# Nanobody substitutions at the interface with a bacterial TPR protein

The starting design was a 120-residue nanobody (VHH) that met mainly the helices of a bacterial tetratricopeptide repeat (TPR) protein. All structures were computed, and the binding changes reflect a model's assessment of each interface rather than measurements. Numbering is sequential along each chain.

Target: MVTHSSPILTTGTEKEQGDTHGRVDHGSLGTSLHFLGSCLWSVGKYDEARPWFERAVTEAEQGDTHGRVDHGSLKSSLRTLAVCYRRLGRLDDTMKLEERISRI

Starting design: QVQLQESGGGLVQPGGSLRLSCAASGSISDVLNVGWYRQTPGNQRELVATINSFGFKLYADSLKGRFTISRENAENTVYLQMNSLKPEDTAIYYCKYGLITRGYDFEDYWGQGTQVTVSS

The predicted pose of the binder on its target:
Amino acid sequence: MVTHSSPILTTGTEKEQGDTHGRVDHGSLGTSLHFLGSCLWSVGKYDEARPWFERAVTEAEQGDTHGRVDHGSLKSSLRTLAVCYRRLGRLDDTMKLEERISRI
Amino acid sequence: QVQLQESGGGLVQPGGSLRLSCAASGSISDVLNVGWYRQTPGNQRELVATINSFGFKLYADSLKGRFTISRENAENTVYLQMNSLKPEDTAIYYCKYGLITRGYDFEDYWGQGTQVTVSS
């Protein structure tokens, strides 16, 4: 539904019936994973946040139930992951994401 | 440098409301997230609410529905509307701006804090 701050794993839930037909809304899943990473980030657990941000990007790249990618959301997820890599000292990974972000 | 000015704290009775403001000035160019944290004596500073670059809002569970974070980008100001205040909400409230800097480095900037006291 409407994305807003809520307890972990309560955001982005769609009505269960009707329009999925077994398809995954990867954009919504990416958003939920980003929230999980953000919780850890907010308390200073940057290394623990990293895998959640990584998966959030991977899911956002795959788009909604019709394969449509929200490029604004993807760009924001990529920027967050780049910052996370920089904070962790992973400069090569940061640079790869920086280049990718510049093309969106 | 970034300067943060919090305002809106004070003394309020239980059940009352306050609206906190945090105005940012200086080199505000690339905000990753903005938030409010609070601290009581003898305890760690705890998350109250944040809003990220997606516009997503994250709240601590204990606040369920009583507080609302909002952001005015044109003025670089973030607000915290606090309703149904309880004595346990008494704390120093700090705003924080998280900025992306050159090379995707990251800098947190904190306000000086504003006291909120909820007592009868």

In the binder's CDR2, Phe54 and Phe56 covered a patch around target Thr31, His34 and Phe35, while Leu58 lay against target Cys39. In CDR3, Ile100, Tyr104 and Phe106 surrounded target Val83. Binder Asp30 (CDR1) and Asp105 (CDR3) formed salt bridges with target Arg79 and Arg86, respectively. All substitutions below were made in the binder.

## 1. p.Ser53Arg + p.Leu58Met

In CDR2, Ser53 only grazed target Ser76, and Leu58 rested on Cys39. Predicted affinity increased relative to the starting design, and both substitutions were kept. The pose shifted, with Arg53 lying against target His34 and Ser76 and Met58 still on Cys39. Arginine's longer reach may have helped, but neither substitution was tested alone.

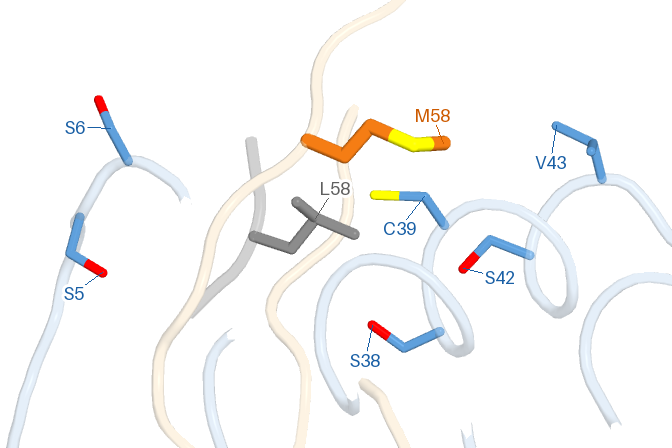
Close-up of p.Leu58Met near target Ser38, Cys39 and Ser42, with the old side chain gray, the new one orange and target residues blue. Each close-up shows one of several predicted models, with close polar atoms joined by dashes; a bond that most other predictions lack is treated as absent in the text.

## 2. p.Gly103Ala

The backbone of Gly103, in CDR3, hydrogen-bonded to target Arg86. The mutant was expected to bind more weakly than the best design so far and was set aside. That bond disappeared and the pose shifted, although the contacts did not establish why a methyl group should be costly.

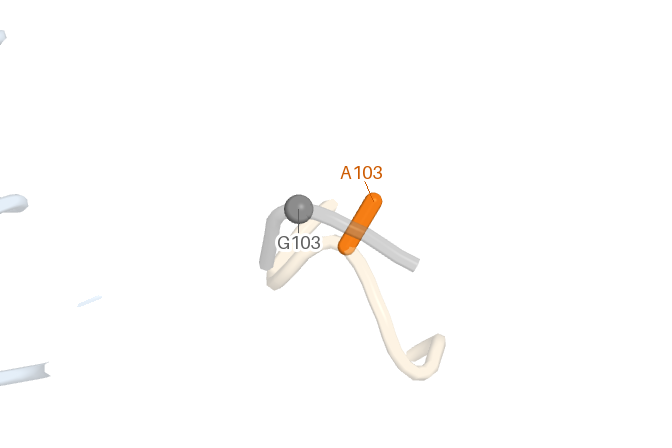
Close-up of p.Gly103Ala, with no target residue near enough to be drawn.

## 3. p.Phe56Tyr + p.Gly103Ser

Phe56 of CDR2 covered target Thr31, Ser32 and Phe35, while Gly103 bonded to Arg86. Following these substitutions, the modelled complex showed essentially unchanged binding, and neither was kept. Tyr56 added hydrogen bonds to target Thr31 and Ser32, whereas Ser103 lost the Arg86 bond. The effects may have cancelled, or both may have been small.

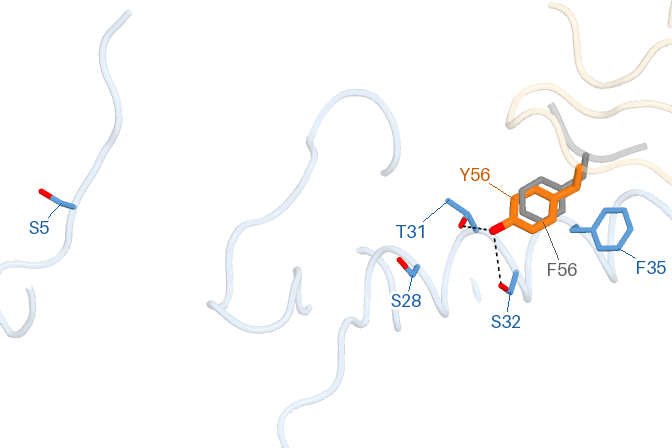
Close-up of p.Phe56Tyr with target Thr31, Ser32 and Phe35.

## 4. p.Tyr104Leu

Tyr104 of CDR3 hydrogen-bonded to target Arg79 and also lay against Ala82, Val83, Glu98 and Ile101. When leucine was introduced, the predicted complex was tighter, and this mutant became the best design so far. Leu104 touched target Arg79 and Glu98 and made a backbone hydrogen bond to Arg86. In the shifted pose, binder Arg53 gained bonds to target His34 and Thr80, suggesting that the smaller side chain let the whole nanobody settle more favorably.

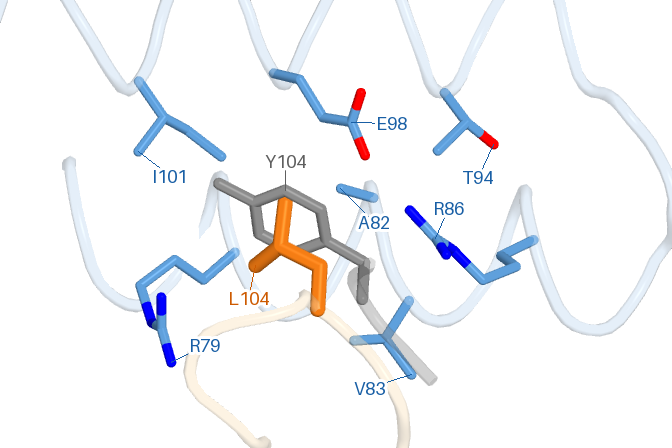
Close-up of p.Tyr104Leu among target Arg79, Ala82, Arg86 and Glu98.

## 5. p.Leu32Tyr

Leu32 of CDR1 sat against target Trp41 and Thr80. Predicted affinity fell sharply relative to the best design so far, and leucine was retained. The mutant could not be placed reliably, possibly because a rigid aromatic ring did not fit there.

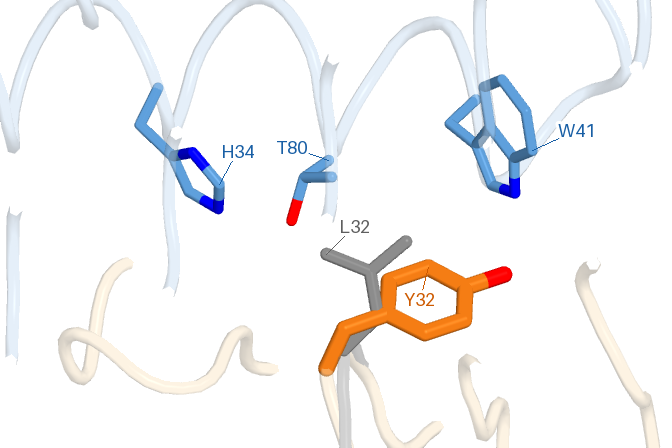
Close-up of p.Leu32Tyr, laid onto the earlier pose, with target His34, Trp41 and Thr80.

## 6. p.Phe106Ala

Phe106 of CDR3 lay against target Trp41 and Val83. The mutant was expected to bind far more weakly than the best design so far and was dropped. Alanine hardly reached either residue, so the loss probably reflected the removal of a large nonpolar contact.

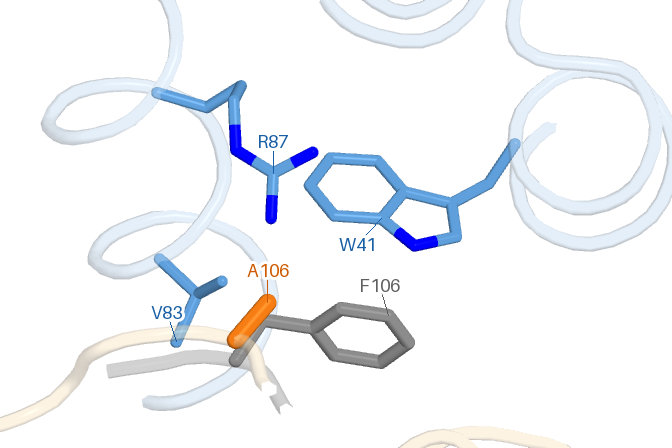
Close-up of p.Phe106Ala with target Trp41, Val83 and Arg87.

## 7. p.Ile100Phe

Ile100 of CDR3 contacted target Arg79, Thr80 and Val83, and its backbone bonded to Arg79. Following the substitution, modelled binding was severely impaired, and isoleucine stayed. No dependable pose emerged. Phenylalanine is also hydrophobic, so the likely obstacle was its size or shape.

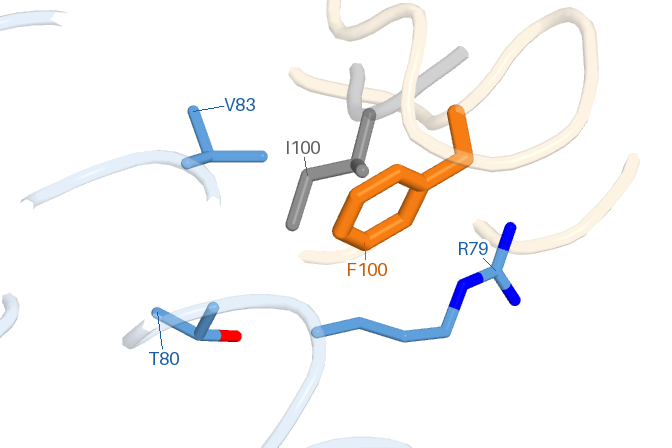
Close-up of p.Ile100Phe with target Arg79, Thr80 and Val83.

## 8. p.Leu32Met

This mutant again replaced the CDR1 leucine touching target Trp41 and Thr80. With methionine introduced, the predicted complex was weaker, and the substitution was not kept. Met32 additionally reached target Ser38 and Phe53, but binder Arg53 lost its bonds to His34 and Thr80. As with tyrosine, a longer side chain may have disturbed a site suited to leucine.

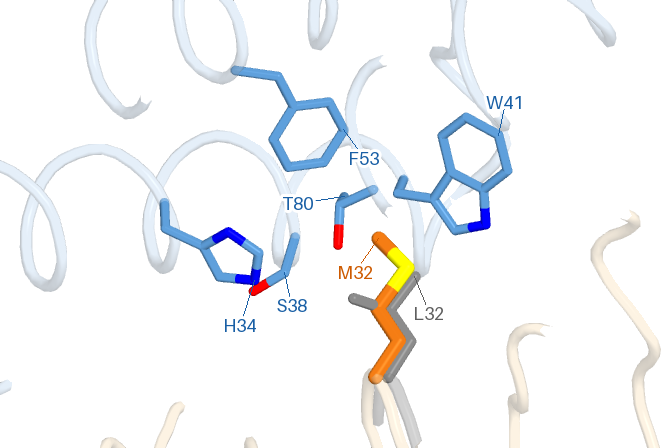
Close-up of p.Leu32Met with target Ser38, Trp41, Phe53 and Thr80.

## 9. p.Phe56Val + p.Lys57Tyr

In CDR2, Phe56 spanned target Thr31, Ser32 and Phe35, while Lys57 only brushed Phe35. Predicted affinity dropped steeply relative to the best design so far, and both substitutions were discarded. Val56 retained only the Phe35 contact, and Tyr57 remained peripheral. Losing the ring at position 56 was a plausible cause, though it was not isolated.

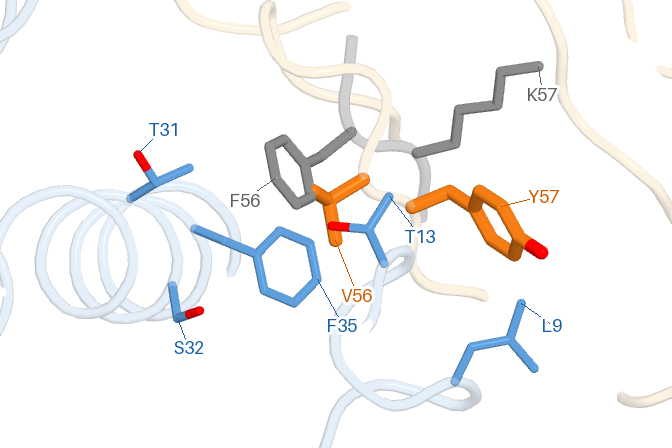
Close-up of p.Phe56Val + p.Lys57Tyr near target Thr31, Ser32 and Phe35.

## 10. p.Asp30Lys + p.Arg53Leu

Binder Asp30 paired with target Arg79, and binder Arg53 hydrogen-bonded to His34 and Thr80. The mutant was expected to bind much more weakly than the best design so far and was rejected. Its placement was uncertain. Lysine could repel Arg79, and leucine cannot form side-chain hydrogen bonds, so either substitution could have contributed.

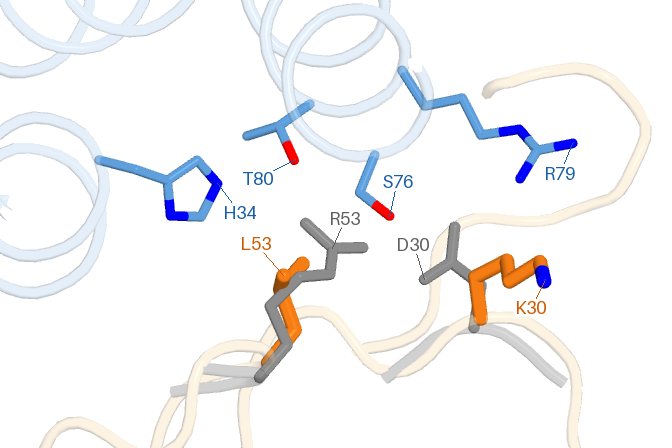
Close-up of p.Asp30Lys + p.Arg53Leu with target His34, Ser76, Arg79 and Thr80.

## 11. p.Arg53Lys + p.Leu104Phe

Binder Arg53 bonded to target His34 and Thr80, while Leu104 contacted Arg79, Arg86 and Glu98. Following the substitutions, modelled binding was greatly impaired, and neither was kept. Lys53 preserved the Thr80 bond, and Phe104 touched more target residues than leucine had. However, binder Ile100 and Thr101 lost their backbone bonds to Arg79. The ring may have displaced CDR3, although an effect of lysine could not be excluded.

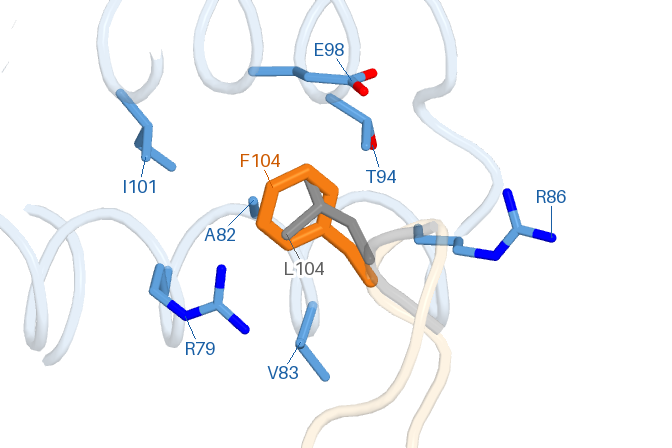
Close-up of p.Leu104Phe among target Arg79, Ala82, Val83, Glu98 and Ile101.

## 12. p.Ile100Arg + p.Leu104Asp

Both CDR3 residues touched target Arg79, with Ile100 also on Thr80 and Val83 and Leu104 on Glu98. When the charged pair was introduced, the predicted complex was far weaker, and it was not pursued. No trustworthy pose was obtained. Each substitution presumably exchanged nonpolar packing for a like charge, Arg100 near target Arg79 and Asp104 near Glu98.

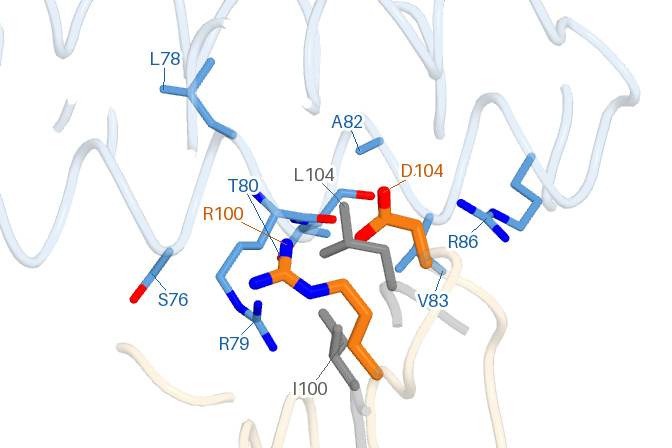
Close-up of p.Ile100Arg + p.Leu104Asp, laid onto the earlier pose, near target Arg79, Thr80 and Val83.

## 13. p.Asn52Leu

Asn52 of CDR2 hydrogen-bonded to target Ser38. Predicted affinity increased, and this mutant became the best design so far. Leu52 nestled against target Phe35 and Ser38, and binder Phe54 regained contact with Ser76. Covering the nonpolar face of Phe35 apparently outweighed the hydrogen bonds lost here and at binder Asn33 and Arg53.

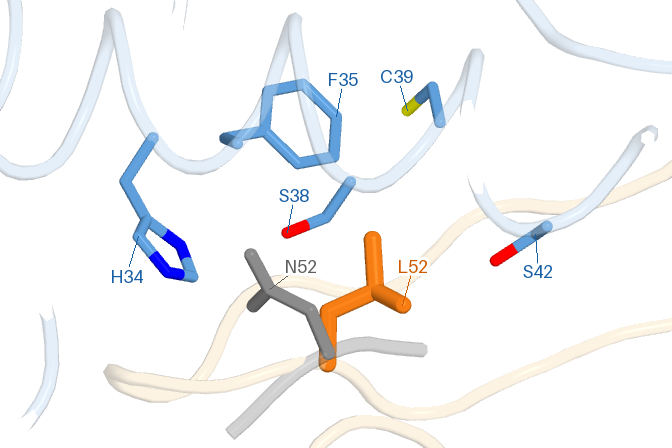
Close-up of p.Asn52Leu with target His34, Phe35 and Ser38.

## 14. p.Gly103Lys

Gly103 of CDR3 still bonded to target Arg86 through its backbone. The mutant was expected to bind on par with the best design so far, and glycine was retained. Unlike alanine and serine, lysine preserved that bond, and its side chain added no contact. Bulk alone therefore seemed not to explain the alanine result.

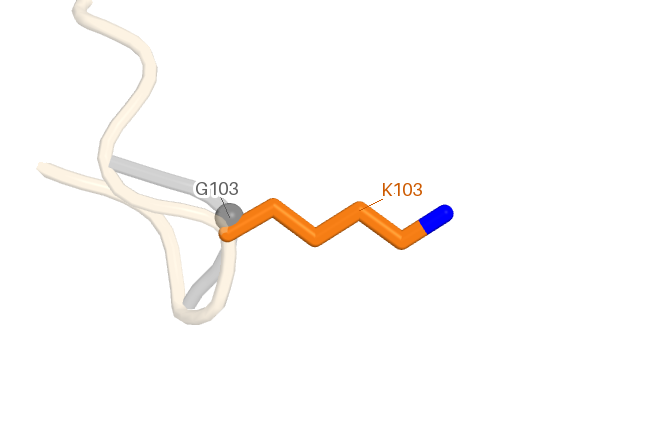
Close-up of p.Gly103Lys, with no target residue within drawing range.

## 15. p.Asn33Asp

Asn33 of CDR1 made only glancing contact with target Trp41 and Ser42. Following the substitution, modelled binding was about the same, and asparagine stayed. Asp33 hydrogen-bonded to Ser42, but this bond apparently added little, perhaps because it merely replaced bonds to water.

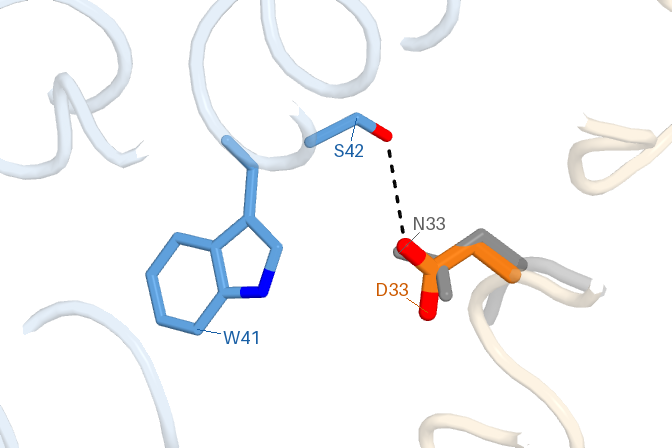
Close-up of p.Asn33Asp with target Trp41 and Ser42.

## 16. p.Leu104Gln

Leu104 of CDR3 now contacted target Arg79, Ala82, Glu98 and Ile101, and its backbone bonded to Arg86. When glutamine was introduced, the predicted complex was much weaker, and leucine was kept. Gln104 touched only Ala82 and Glu98, and the backbone bonds from binder Ile100 and Thr101 to Arg79 vanished. A compact nonpolar side chain seemed to hold the loop better than a polar one of similar size.

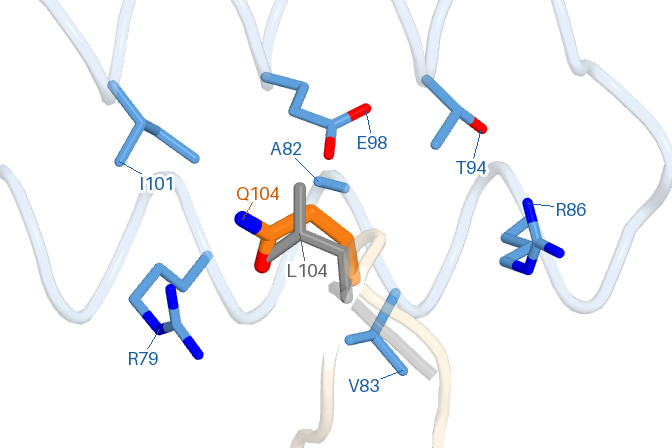
Close-up of p.Leu104Gln among target Arg79, Ala82, Glu98 and Ile101.

## 17. p.Asp30Thr

Asp30 of CDR1 formed the salt bridge with target Arg79. Predicted affinity decreased greatly relative to the best design so far, and aspartate was retained. The model found no reliable pose. Since threonine is neutral, losing the salt bridge appeared sufficient to unsettle the complex, even without the charge reversal of p.Asp30Lys.

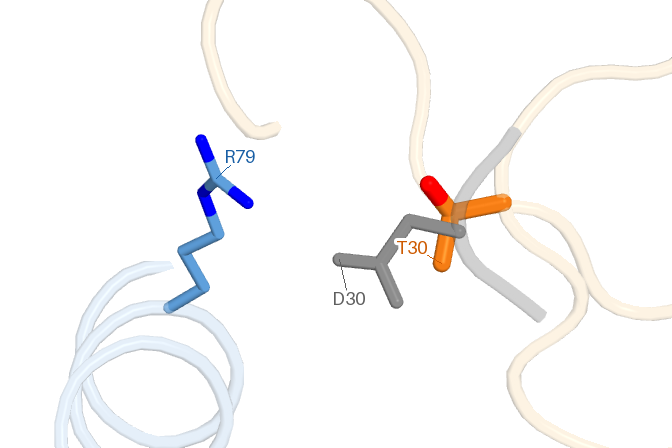
Close-up of p.Asp30Thr with target Arg79.

## The final design and what the target favors

The best design overall carried p.Asn52Leu + p.Ser53Arg + p.Leu58Met + p.Tyr104Leu. Its interface was modelled with confidence, and its predicted binding was far stronger than that of the starting design.

Final design: QVQLQESGGGLVQPGGSLRLSCAASGSISDVLNVGWYRQTPGNQRELVATILRFGFKMYADSLKGRFTISRENAENTVYLQMNSLKPEDTAIYYCKYGLITRGLDFEDYWGQGTQVTVSS

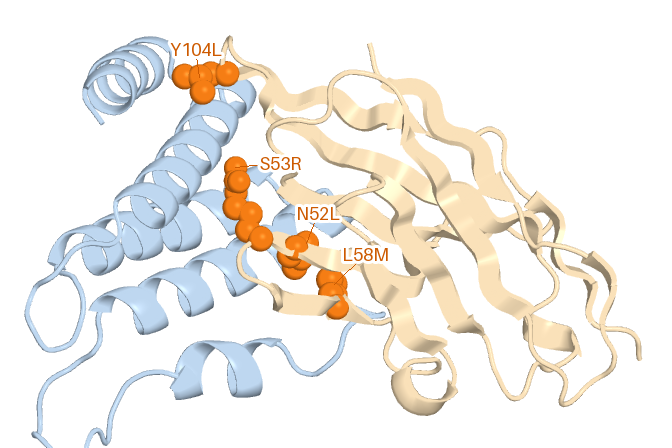
The final complex, with the target pale blue, the binder pale orange and side chains differing from the start shown as orange spheres.

The predictions favored a binder organized around target Arg79, with aspartate at binder position 30 and backbone hydrogen bonds from positions 100 and 101. Around this anchor, they favored closely fitting nonpolar side chains: Leu32 on target Trp41 and Thr80, Ile100 on Thr80 and Val83, Leu104 on Ala82 and Ile101, and Phe106 on Trp41.

In CDR2, Leu52 on target Phe35 was preferred to asparagine. Results from paired substitutions also suggested an aromatic ring at position 56 and arginine at 53, despite the latter's proximity to target Arg79. Binder Phe54 and the Asp105 salt bridge to target Arg86 persisted but were never varied, and Met58 was never assessed alone.

The predictions argued against removing the charge at position 30, enlarging 32 or 100, truncating 106, or placing an aromatic or polar residue at 104. Extra hydrogen bonds from positions 33 and 56 brought no evident gain, and added contacts did not rescue mutants that lost hydrogen bonds anchoring the loops.